Q: The target is ribonuclease VapC: MMLLDTHIWIRWLSGKSLPRTILSLVETTDPLAISAISCWELVLLSKRNRIKLPLPADEWIERGTMAVGIQCLPLDERILVLAASLSEHHRDPADRMIIATAIAYDAELISFDAIFSDYATSSGLKLIA

The starting minibinder is: LEEKLKKLAERMTKDLREKSGANFELKVYKEGGRWYAKGIQHDEEVSEESMAIFQFFAVLFKPIVNRIQSAYQ

This is the structural model for those sequences.
């Protein structure tokens, strides 16, 4: 299973450029997933005018998950406890929930953010950068 | 496989036209034993809003075609 971070998910489905290797992975890998927290991040980015969506956010999410075969992985109590318990390499709550989701599902996280590599050594995160 | 992909293209084209208000089309075509996805703009000019909707649908259409095709192998 490959888990996309929020920015990879949005860039891919907005037709923005991705590194060739990452684009190849997202186009050929099954199953693909996102954390449910990425839906929250999408709505906030749109509300704060950090991104412009061509459709209402709820419709964009539906088409950008189920229609393309991306699983939206729920946040449960175990993931939330794990996210809160992670080492203090990175303090962003949404990123910590994405990391915890990847660890809990034994998924490979696809991300541009090099700070996540610290969790590969400390917490067993499988990272593709 | 061909019939399923063409029905998908027709459904998504109808939805795209309703959402965008413009004459876009999503099509499948076969080359070298494999099916591919493309989008077509029939109007000479479209609004920026309509273009953004088209680009989103065209981006989504490709992985959906690929998933259906892969399921037949």
């Amino acid at each position: 299973m490959m888990l996309l971070d929020t920015h990879i998910w949005i860039r891919w489905l907005s037709g923005k450029s991705l590194p060739r290797t990452i684009l190849s992975l997202v186009e050929t890998t099954d199953p693909l997933a996102i954390s449910a927290i990425s839906c929250w991040e999408l709505v906030l980015l749109s509300k704060r005018n950090r991104i412009k969506l061509p459709l209402p956010a709820d419709e964009w999410i539906e088409r950008g998950t189920m229609a393309v075969g991306i699983q939206c992985l729920p946040l449960d109590e175990r993931i939330l406890v794990l996210a809160a318990s992670l080492s203090e390499h990175h303090r962003d709550p949404a990123d910590r929930m994405i990391i915890a989701t990847a660890i809990a599902y034994d998924a490979e996280l696809i991300s541009f953010d090099a700070i996540f590599s610290d969790y590969a050594t400390s917490s067993g995160l499988k990272l593709i950068a | 496989l061909e019939e399923k992909l063409k029905k998908l293209a027709e459904r998504m084209t109808k939805d795209l036209r309703e959402k965008s208000g413009a004459n876009f089309e999503l099509k499948v075509y076969k080359e070298g034993g494999r099916w591919y996805a493309k989008g077509i703009q029939h109007d000479e000019e479209v609004s920026e809003e309509s273009m953004a909707i088209f680009q989103f649908f065209a981006v989504l259409f490709k992985p959906i075609v690929n998933r259906i095709q892969s399921a037949y192998q």

A: All structures and binding outcomes here come from computation, not experiment.

Q: Binder S70, in helix 2, has no steady target contact. Does S70A improve, impair or maintain binding?

A: It likely maintains predicted binding. Alanine makes no steady contact either, and the starting design stays.

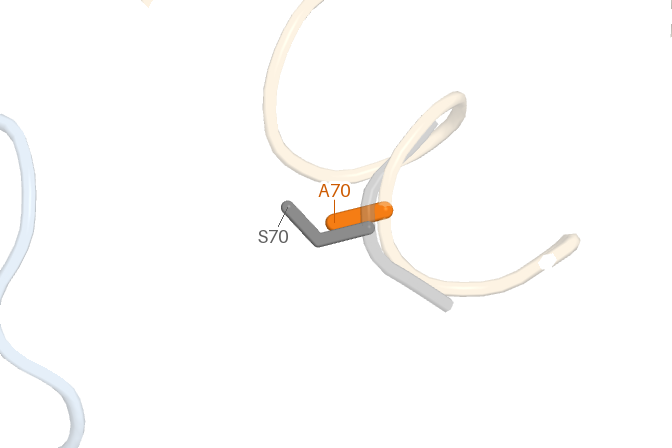
S70A, with no target residue close enough to draw; close-ups show old side chains in gray, new ones in orange and target residues in blue. These views use one predicted model apiece and draw its polar contacts as dashes; the text counts only contacts that most of the models share.

Q: In helix 2, L60 touches target L13, R63 and V68, while I64 touches target A67 and V68. What is the expected effect of L60F with I64L?

A: Binding is expected to diminish greatly. Neither new side chain can be placed reliably, so contacts cannot explain the loss.

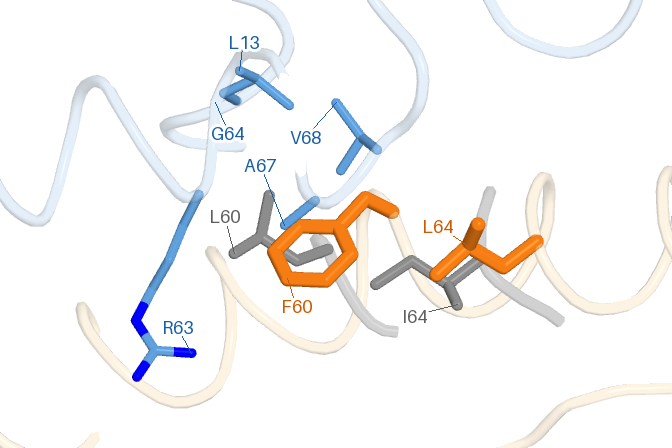
L60F and I64L near target L13, R63, A67 and V68.

Q: V59, in helix 2, rests against target L13. Does the V59N variant hold on more tightly?

A: The prediction says yes, making it the best design so far. Asparagine lies against target S14 and G15 and hydrogen-bonds to the S14 backbone, which probably suits an amide better than valine. Binder N66 also gains a hydrogen bond to target E27, and binder R67 trades contact with target G69 for W12.

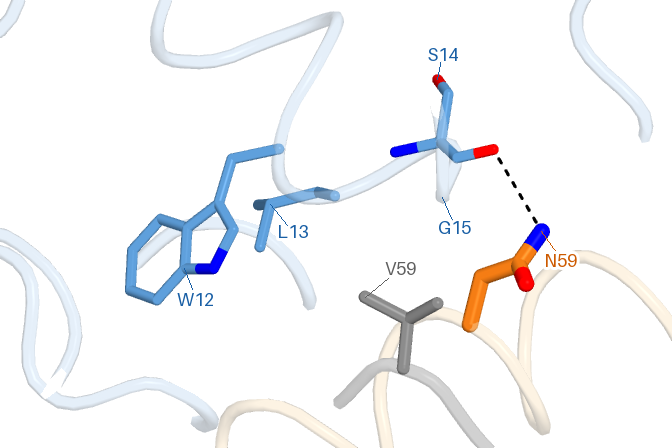
V59N near target W12, L13, S14 and G15.

Q: With V59N carried forward, binder L60 touches target L13 and R63. What is the estimate for L60A?

A: It likely impairs predicted binding. Alanine only grazes target L13 and V68, and binder N59 loses its hydrogen bond. Despite some new contacts nearby, a methyl group seems too small to replace leucine.

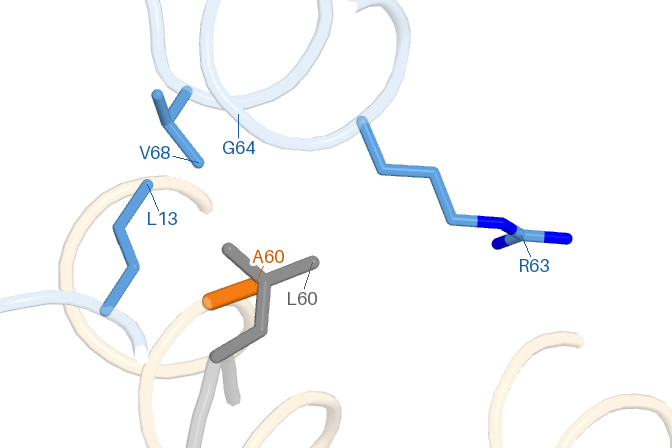
L60A near target L13, R63 and V68.

Q: R67, in helix 2, touches target W12, E27 and L32, hydrogen-bonds to the backbone of V26, T29 and V68, and forms a salt bridge with D30. What should R67Q do?

A: It is expected to weaken binding greatly. Of those contacts, glutamine keeps only the V68 bond, and binder N66 loses its bond to target E27. A shorter, neutral side chain apparently cannot sustain arginine's network.

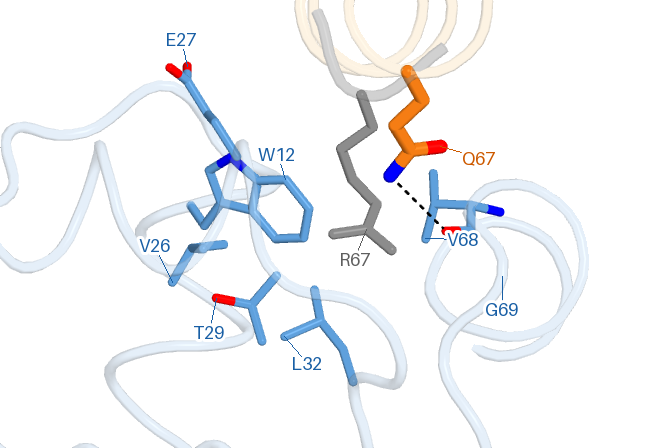
R67Q near target W12, V26, E27, T29 and V68.

Q: F57, in helix 2, lies against target R63, and binder I64 against target A67 and V68. Does F57W with I64M tighten the grip?

A: No, the modelled grip loosens sharply. Tryptophan touches target L55 and R63, and methionine keeps isoleucine's partners, but binder K19 and I53 lose contact with target L55 and P54, respectively. The new shapes may shift the binder, though neither edit can be singled out.

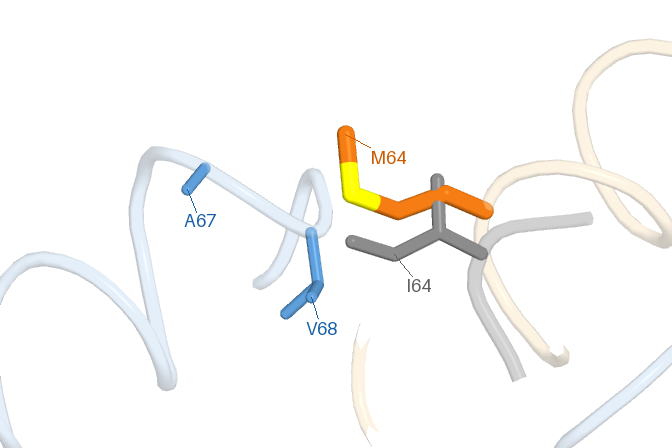
I64M near target A67 and V68.

Q: R17, in helix 1, has no lasting target contact. Does R17K help, hurt or maintain binding?

A: Predicted binding is about the same, so the edit is not kept. Lysine preserves the charge and likewise finds no partner.

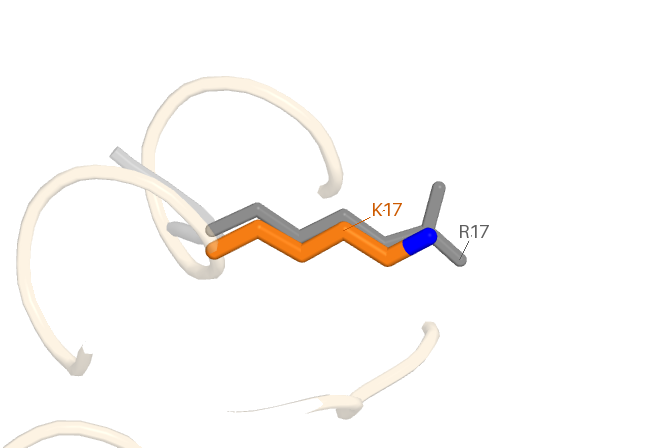
R17K, with no target residue close enough to draw.

Q: What is expected from F57A, which removes the binder ring lying against target R63?

A: Binding is expected to diminish. Alanine has no steady contact, and binder K19 loses touch with target L55. The ring probably supplies a useful flat surface for the target's arginine.

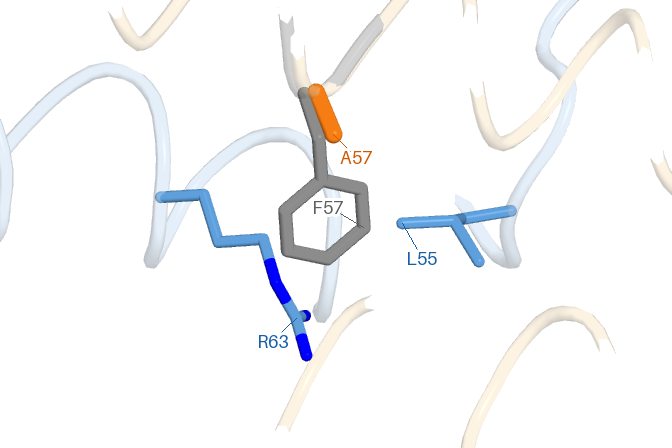
F57A near target L55 and R63.

Q: Does replacing that same ring through F57Q give a firmer hold?

A: Seemingly not; the predicted hold loosens. Glutamine only brushes target R63, suggesting that a flexible polar chain cannot stand in for the aromatic face.

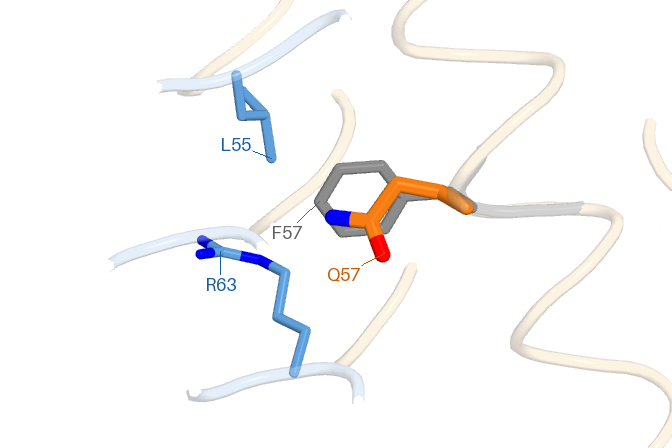
F57Q near target L55 and R63.

Q: In helix 2, P63 touches target W12 and L13, while A71 has no steady contact. What is the estimate for P63I with A71K?

A: They likely improve predicted binding, and this becomes the best design so far. Isoleucine touches target W12, L13 and V68, and lysine forms a salt bridge with target D30. Binder N59 now bonds to the backbone of target W12 and L13 instead of S14. Fuller hydrophobic packing, a more regular helix without proline and the added charge pair could each contribute, but the edits are not tested separately.

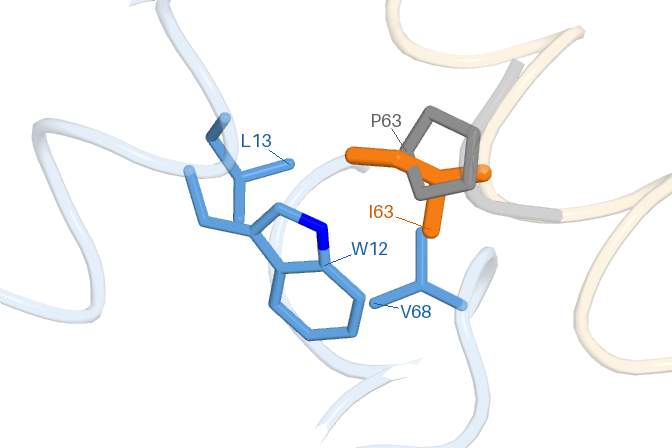
P63I near target W12, L13 and V68.

Q: Both edits carry forward. Binder N59 has those backbone bonds and touches target G15, while K30, in strand 1, has no steady contact. What should K30F with N59T do?

A: They are expected to have little effect, and neither is kept. Phenylalanine finds no partner, while threonine touches target L13 and G15 without the hydrogen bonds. Its packing may compensate for their loss.

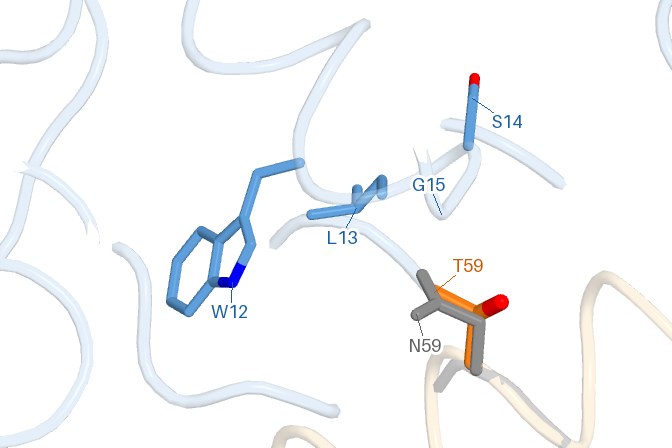
N59T near target W12, L13, S14 and G15.

Q: Binder I64 touches target A67 and V68, and binder R67 has its network around target D30. Does I64L with R67E hold on more tightly?

A: No, the computed grip loosens. Leucine keeps only target V68, which glutamate merely grazes. Losing the network and placing negative charge near target E27 and D30 is a plausible cause, though I64L may contribute.

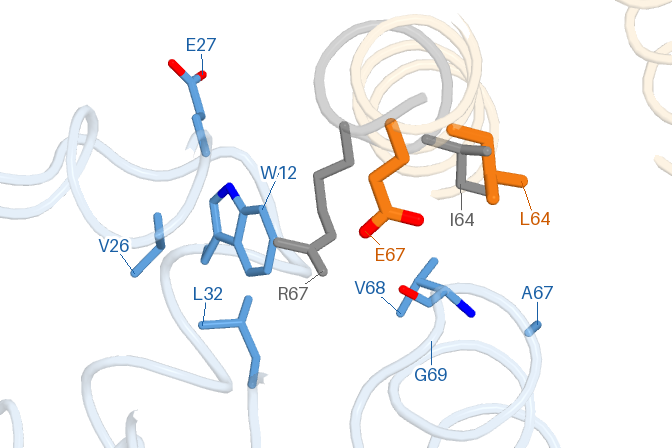
R67E and I64L near target W12, E27, A67 and V68.

Q: V28, in strand 1, has no steady contact, and binder I63 touches target W12, L13 and V68. Is V28I with I63R better, worse or similar?

A: Predicted binding is likely worse. Binder I28 makes no steady contact. The new arginine touches target W12, bonds to its backbone and forms a salt bridge with E27, but gives up L13 and V68. The polar gains apparently do not repay the lost hydrophobic packing.

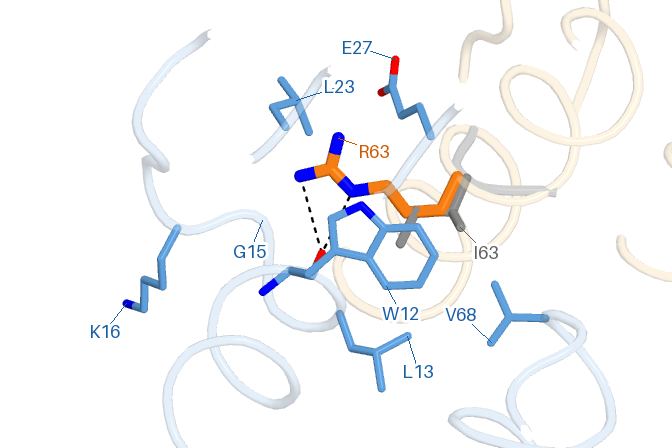
I63R near target W12, L13, E27 and V68.

Q: In helix 2, F56 sits against target P54, L55, W60 and R63, and N66 hydrogen-bonds to target E27. What is expected from F56M with N66W?

A: Binding is expected to fall greatly. Methionine keeps the same partners, while tryptophan touches E27 without the hydrogen bond. Binder S70 also loses its bond to the target E27 backbone. The lost bonds, the missing phenylalanine ring or both may be responsible.

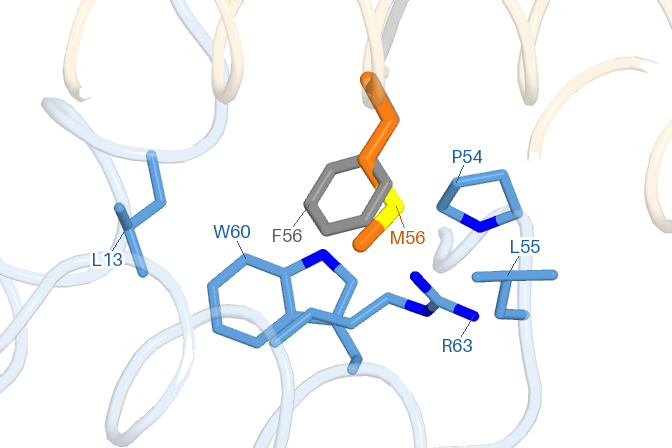
F56M near target P54, L55, W60 and R63.

Q: Binder S70 has that backbone bond and touches target T28, beside binder R67's network. Does R67E with S70I grip more tightly?

A: Seemingly not; the predicted grip weakens. Glutamate only skims target V68 and G69, and isoleucine scarcely reaches E27. Both positions lose their polar links, which probably explains the decline.

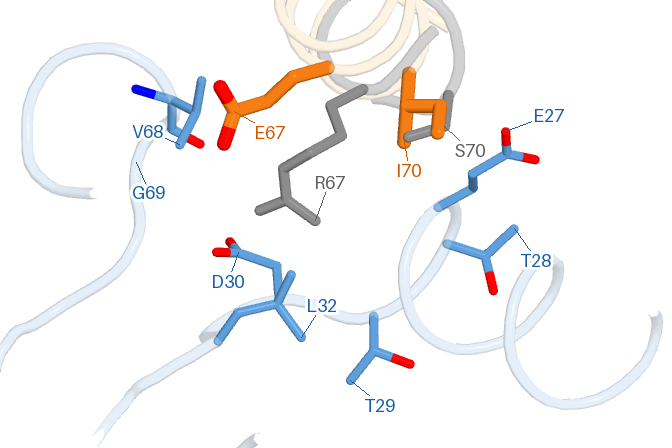
R67E and S70I near target E27, T28, D30 and V68.

Q: What is the estimate for I64Y alone, where binder isoleucine meets target A67 and V68?

A: It likely impairs predicted binding. Tyrosine touches target A67 and bonds to its backbone but loses V68. This small hydrophobic patch seems better matched by a compact, branched side chain.

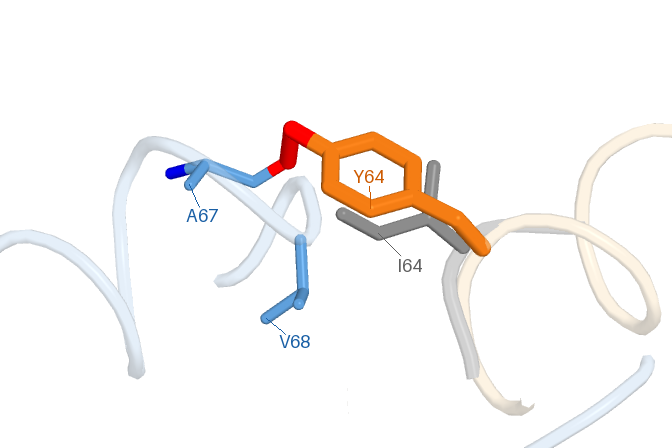
I64Y near target A67 and V68.

Q: Binder L60 now touches target R63 and V68, and binder R67 retains its network. What should L60H with R67F do?

A: They are expected to diminish binding greatly. Histidine touches target R63 and bonds to its backbone but loses V68, while phenylalanine touches only target G69. Phenylalanine cannot replace arginine's hydrogen bonds or salt bridge, which probably matters, though both edits may contribute.

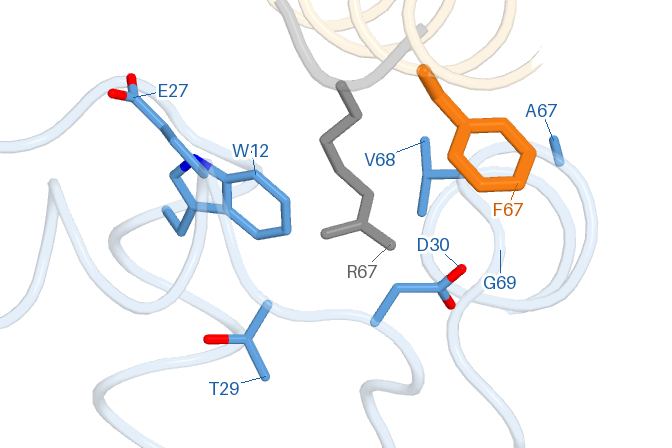
R67F near target W12, E27, D30 and G69.

Q: Which design is best overall?

A: The one carrying V59N, P63I and A71K. It is predicted to bind far better than the start, with a confidently modelled interface: LEEKLKKLAERMTKDLREKSGANFELKVYKEGGRWYAKGIQHDEEVSEESMAIFQFFANLFKIIVNRIQSKYQ

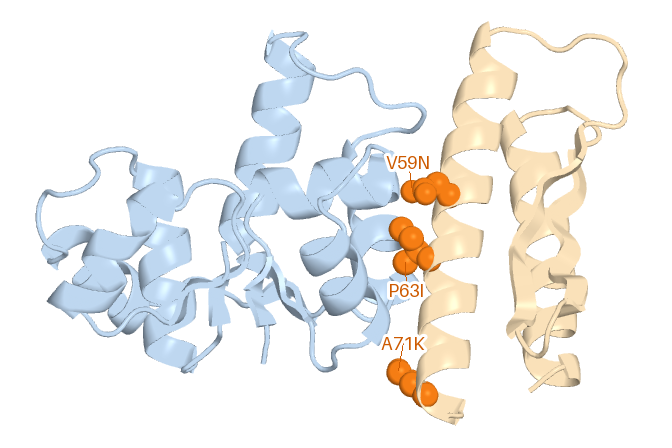
The final complex, with the target pale blue, the binder pale orange and side chains that differ from the start as orange spheres.

Q: What does this target want from a binder?

A: The predictions favor an interface carried by helix 2, with a hydrophobic core. Binder I53, F56 and F57 cover the patch around target P54 and R63, while aliphatic L60, I63 and I64 gather around target V68. From helix 1, D15 and K19 form salt bridges with target R63 and E59, though no edit tests them.

Around that core, they favor arginine at binder position 67, reaching target D30 and several backbone groups, supported by binder N66, S70 and K71. Binder position 59 suits a small polar residue, asparagine or apparently threonine.

They disfavor replacing binder R67, shrinking L60, removing the F57 ring or putting tyrosine at position 64. Variants that trade packing against target V68 at binder position 60, 63 or 64 for a new hydrogen bond there all fare worse.